# Designing a nanobody against ribosomal protein eL38

The target is eukaryotic large ribosomal subunit protein eL38: MPKQIHEIKDFLLTARRKDARTVKIKKNKDMVKFKVRCSKYLYTLCVSDFEKADKLKQSLPPGLSVQDL

The starting nanobody, numbered sequentially along its chain, is: QVQLQESGGGLVQAGGSLRLSCAASGGTSSIKWVGWFRQAPGKEREFVAASLPALDVTYYADSVRGRFTISRDNAKNTVYLEMNSLKPEDTAVYYCAASLSYSLDYPRPSAYAFWGQGTQVTVSS

Backbone model:
């Protein structure tokens, strides 16, 4: 059951959770979607600023499986 | 080479406030993360606060949340730690630290490559 996150700082905290396993990144024309899979939920953040999205991708915590879609 | 220098420590009564400064020089445009850590006598260095300015995010240890604020002055290449409602358990040497890497385990001291010399904060009851 997906849940939407609205702020980058909250997404990074979610991605640091012990039960976070994978992050999927999907770029389209207008935005980049980041989805972190945890045990119970899939958490989604939408980033419209492509420069910030690139920095967020680089800022993902170590140890996650990252899939660029 | 990045160099960091803390200042602003001192003796303060419980309930008081202090502002620490961390002045950065030497290759400051390469800094990605800035962290504040503290070490009380007989204890390990512990996380206080961290900032990743490129994404406008800040994080705080639970013990200081709501009392401490990290901020910065880009013109002076200086990061601040504003400490309010100080308690005796906040007594420690405070260090600023920096990393040039975006991907960082930000609460872990060993993740940071550059460190200041520390500034003493003492909170009396």
């Amino acid at each position: 059951m997906p849940k939407q996150i609205h702020e980058i700082k909250d997404f990074l905290l979610t991605a640091r959770r012990k039960d976070a396993r994978t992050v999927k990144i999907k770029k389209n024309k207008d935005m980049v979607k980041f989805k972190v899979r945890c045990s119970k939920y899939l958490y989604t953040l939408c980033v419209s600023d492509f420069e910030k999205a690139d920095k967020l991708k680089q800022s993902l915590p170590p140890g996650l499986s990252v899939q660029d879609l | 080479q990045v160099q960091l220098q803390e200042s602003g420590g001192g003796l303060v009564q419980a309930g008081g406030s202090l502002r620490l400064s961390c002045a950065a020089s030497g290759g400051t445009s390469s800094i990605k993360w800035v962290g504040w850590f503290r070490q009380a006598p007989g204890k390990e260095r512990e996380f206080v606060a961290a900032s990743l300015p490129a994404l406008d995010v800040t994080y705080y240890a639970d013990s200081v949340r709501g009392r401490f604020t990290i901020s910065r002055d880009n013109a002076k290449n200086t990061v601040y730690l504003e400490m309010n409602s100080l308690k005796p358990e906040d007594t420690a040497v405070y260090y600023c630290a920096a990393s040039l890497s975006y991907s960082l385990d930000y609460p872990r001291p060993s993740a940071y490559a550059f460190w200041g010399q520390g500034t003493q904060v003492t909170v009396s009851s």

Every structure here, and every gain, loss or lack of change, is a computed estimate rather than a measurement.

## P107I

What happens when isoleucine replaces the binder's CDR3 proline? P107I is expected to hurt. P107 rests against target R16, whereas isoleucine only grazes it. Binder L104 gains a backbone hydrogen bond to R16, but this apparently does not make up for losing the ring's fit or rigidity.

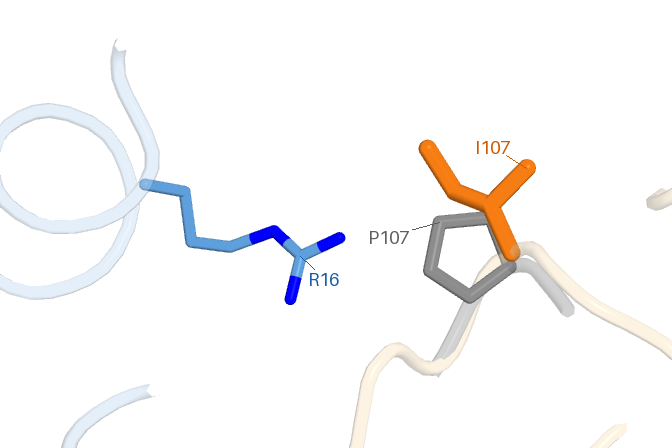
P107I beside target R16, with the old side chain gray, the new one orange and target residues blue. Dashes in these pictures mark polar contacts in a single prediction; some don't hold up in repeat predictions, and the text doesn't count them.

## Y106W

How does a larger aromatic fare next door in CDR3? Y106W is superior by the score and becomes the parent sequence. Tyrosine packs against target R16 alone, while tryptophan also reaches L12 and L13. Binder Y59 and L104 gain contact with target L12, and L104 with A15 too. Covering this hydrophobic helix face seems to outweigh the loss of binder S103's hydrogen bonds and D105's salt bridge.

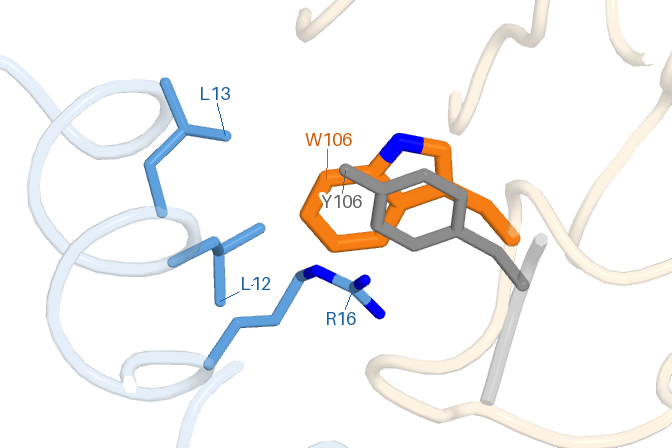
Y106W with target L12, L13 and R16.

## L104E

Does a negative charge suit CDR3 position 104? L104E is expected to hurt badly. Leucine lies against target L12, A15, R16, S59 and P61 and makes a backbone hydrogen bond to R16, but glutamate merely brushes R16. Binder S103 and D105 recover polar contacts, yet charge is probably a poor match for this largely nonpolar patch.

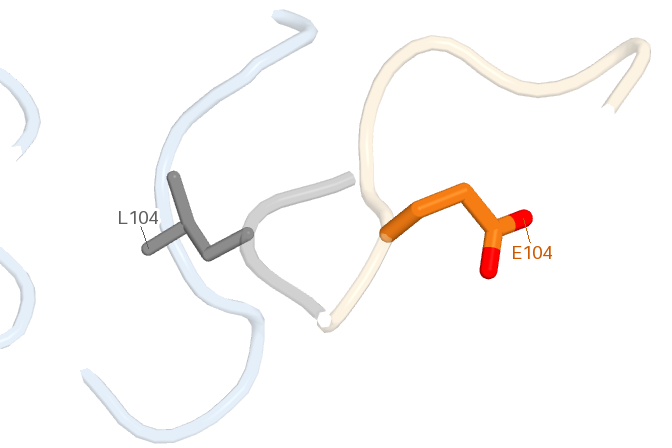
L104E, with the old binder overlaid on the new pose and no target residue near enough to draw.

## V57L

What does one extra carbon do in CDR2? By the score, V57L is far inferior. Both side chains touch target I8 and K9, but binder A54 and Y102 lose target K55, and binder Y59 loses L12. The longer side chain may push its neighbors off the surface.

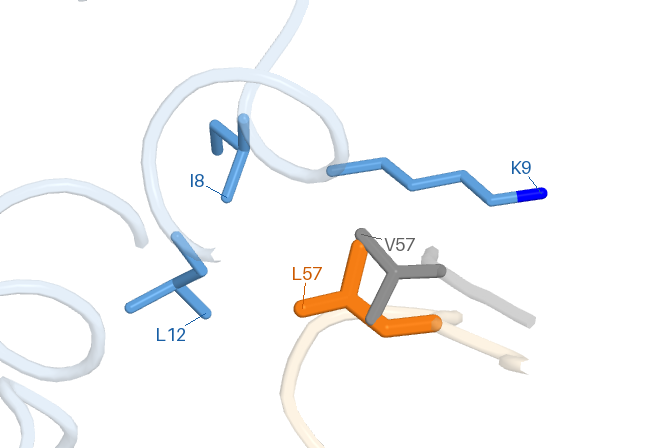
V57L with target I8, K9 and L12.

## L52I

Can an isomer stand in for the binder's L52 in CDR2? L52I is expected to hurt severely, and no reliable binding pose emerges. Leucine only skims target S59, so its contacts do not explain the result. Branching nearer the backbone might disturb the loop's shape.

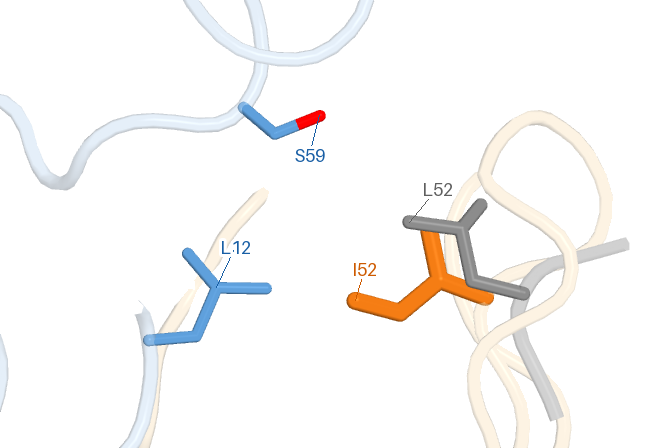
L52I with target L12 and S59.

## Y59F

What follows from removing the hydroxyl of binder Y59 in CDR2? This step is expected to help, and Y59F joins the parent sequence. The hydrogen bond to the target's K9 backbone disappears, while the ring still packs against K9, L12 and L13. Binder S103 regains hydrogen bonds to target Q58 and L60, and D105 its salt bridge to R16, though L104 lets go of L12, A15 and R16. The ring appears to matter more than its hydroxyl.

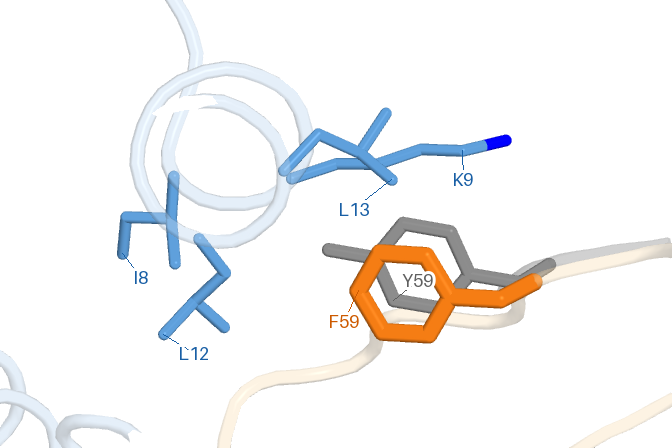
Y59F with target I8, K9, L12 and L13.

## S103G

How does glycine compare with serine at CDR3 position 103? S103G is inferior by the score. Serine hydrogen-bonds to the backbones of target Q58 and L60, whereas glycine has only a faint contact with S59. Binder V57 and L104 gain packing, but that seems too little to offset lost bonds and a more flexible loop.

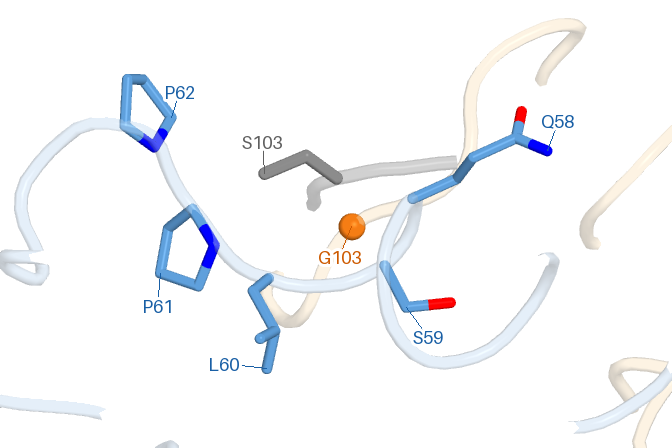
S103G with target residues Q58 through P62.

## L104I

What about isoleucine at binder position 104? L104I is superior by the score and is carried forward. In the current parent sequence, leucine makes only glancing contact with target P61 and P62, and isoleucine does the same. Binder S103 even loses its backbone bond to target Q58, so the contacts leave the gain unexplained.

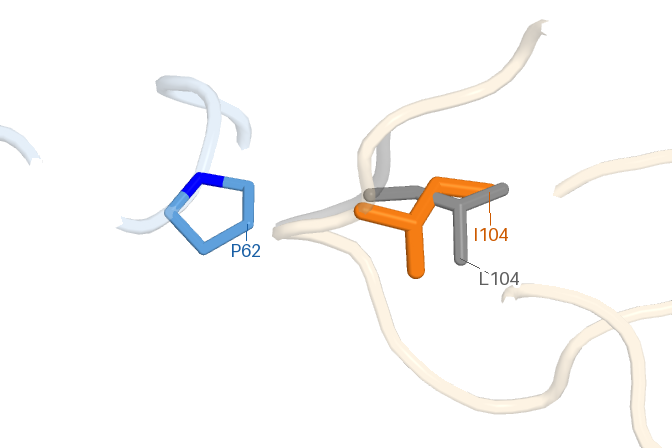
L104I beside target P62.

## S103E

Is glutamate a match for binder position 103? The mutation is expected to hurt. Glutamate and binder D105 both gain packing against target P62, but serine's hydrogen bond to the L60 backbone is gone. A carboxylate cannot donate such a bond as a hydroxyl can, which may account for the decline.

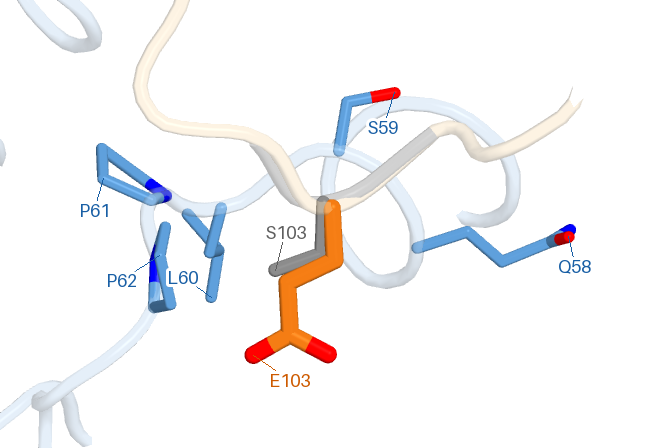
S103E with target residues Q58 through P62.

## D105Y

What comes of trading the CDR3 aspartate for an aromatic ring? By the score, D105Y is inferior. Aspartate forms a salt bridge with target R16, while tyrosine hardly reaches P62. The binder apparently gives up a charge pair and gets little packing in return.

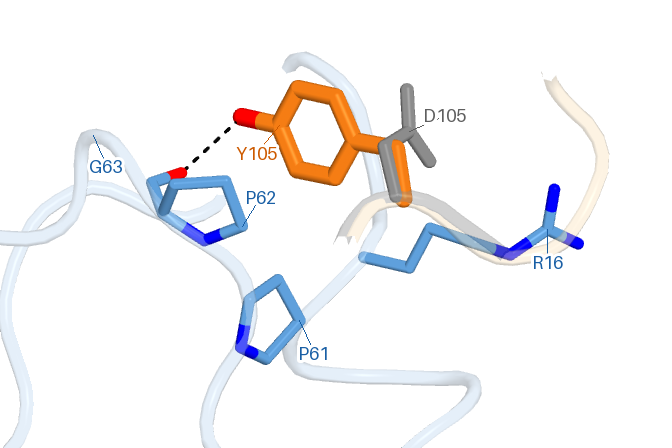
D105Y with target R16, P61, P62 and G63.

## S103D

How does the shorter acid behave at binder position 103? S103D is expected to hurt. Aspartate sits loosely beside target Q58, S59, L60 and P62 without serine's bond to the L60 backbone. Binder D105 again gains contact with P62. Both acids fall short, suggesting that length alone is not the problem.

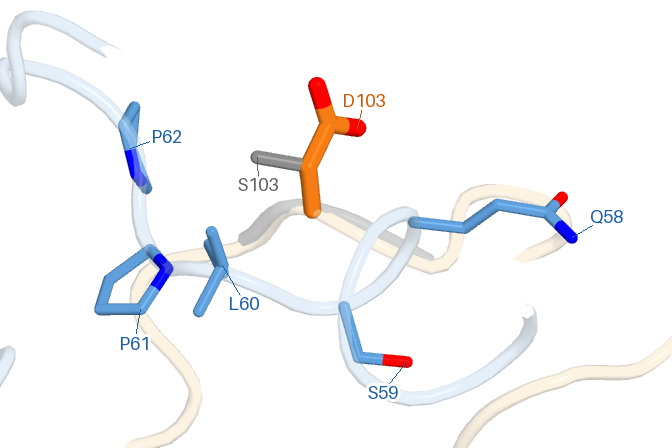
S103D with target residues Q58 through P62.

## L55A

What if the binder's L55 in CDR2 shrinks to alanine? The result is far inferior by the score. Leucine nestles among target I8, K52, K55 and L56, bridging two helices, while alanine just grazes I8 and K52. Binder T58 also loses a backbone hydrogen bond to target K9. The mutation probably leaves a hydrophobic pocket unfilled.

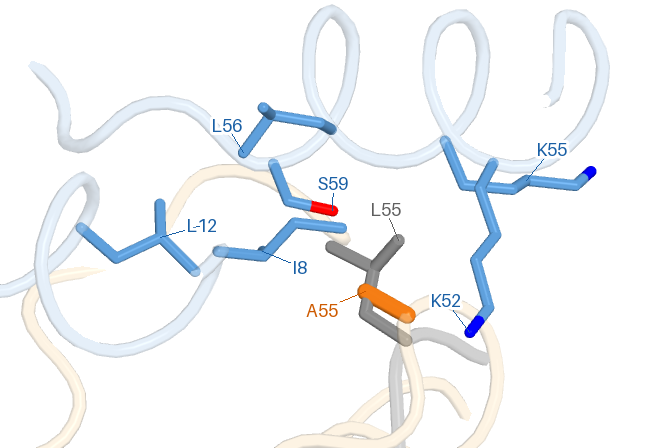
L55A with target I8, L12, K52, K55, L56 and S59.

## L52F

How does a ring fare at binder position 52? L52F is expected to hurt. Phenylalanine packs against target S59, which leucine scarcely meets, but binder A54 loses target K55, V57 loses I8, and Y102 loses S59. Together with L52I, this suggests that leucine's particular shape helps position the surrounding residues.

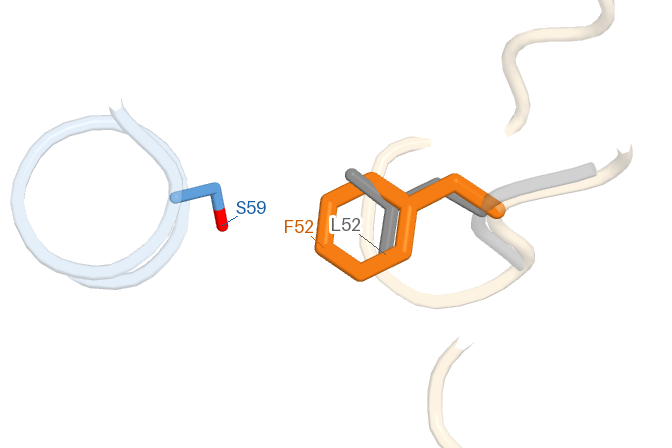
L52F beside target S59.

## D105P

What does proline do at binder position 105? D105P is far inferior by the score. The salt bridge to target R16 vanishes, and proline finds no lasting contact. Binder I104 now touches R16, but P107 loses it, W106 loses target L12, and S103 loses its bond to L60. Proline's constrained backbone likely reshapes CDR3, which would explain a greater cost than tyrosine's.

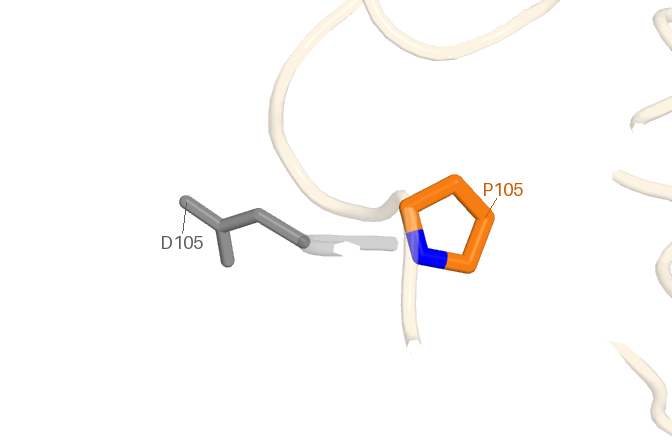
D105P, with the old binder overlaid on the new pose and no target residue within drawing range.

## L55Q

Can a polar side chain of similar size replace binder L55? L55Q is expected to hurt greatly. Glutamine keeps packing against target I8, K55 and L56 and hydrogen-bonds to the K52 backbone, but binder A54 loses K55 and V57 loses I8. Taken with L55A, this implies that the pocket needs both bulk and nonpolar character.

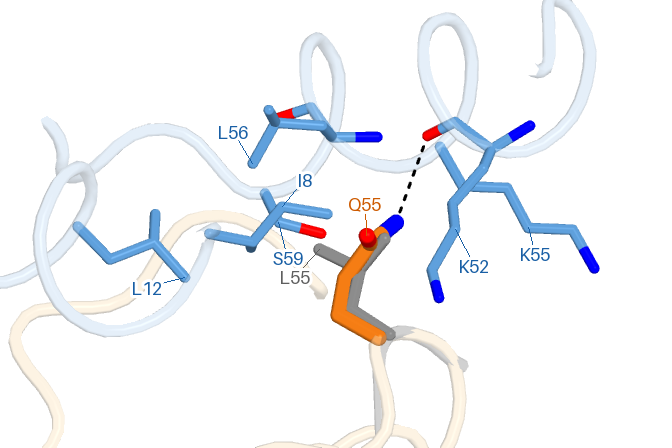
L55Q with target I8, L12, K52, K55, L56 and S59.

## S103L

Does a hydrophobic residue suit binder position 103? S103L proves far inferior by the score. Leucine packs against target L60 in place of hydrogen-bonding to its backbone. All four replacements for serine lose this bond, and leucine may also shield the polar backbone without supplying a partner.

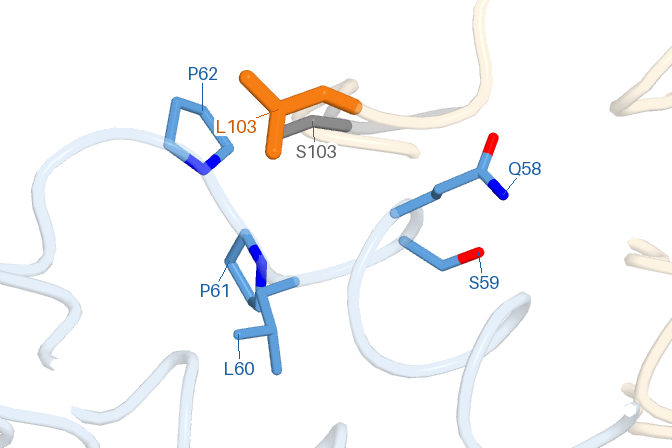
S103L with target residues Q58 through P62.

## The resulting design and the target's preferences

The best design carries Y59F/L104I/Y106W. It is far superior to the start by the score, and its interface is predicted with confidence.

Its sequence is: QVQLQESGGGLVQAGGSLRLSCAASGGTSSIKWVGWFRQAPGKEREFVAASLPALDVTFYADSVRGRFTISRDNAKNTVYLEMNSLKPEDTAVYYCAASLSYSIDWPRPSAYAFWGQGTQVTVSS

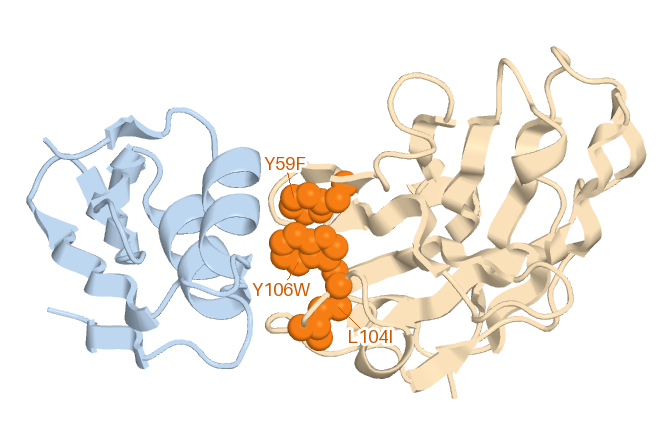
The whole final complex, with the target pale blue, the binder pale orange and side chains that differ from the start as orange spheres.

The predictions favor nonpolar coverage of the target helix bearing I8, K9, L12, L13 and R16. On the binder, this means compact valine at 57, phenylalanine at 59, tryptophan at 106 and proline at 107. Leucine at 55 fills the site between target I8, K52, K55 and L56. Binder A54 and Y102 also lean on target K55, though neither is varied here.

The favored polar contacts come from a small hydroxyl at binder position 103, facing the target's L60 backbone, and aspartate at 105, paired with R16. Binder T58 adds a backbone bond to target K9. Leucine at binder position 52 and isoleucine at 104 are preferred despite little direct contact, perhaps because they shape the loops.

The predictions argue against shrinking binder position 55 or making it polar, enlarging 57, placing acids at 103 or 104, putting glycine or leucine at 103, and introducing proline at 105. Even an exchange of isomers can be costly at 52.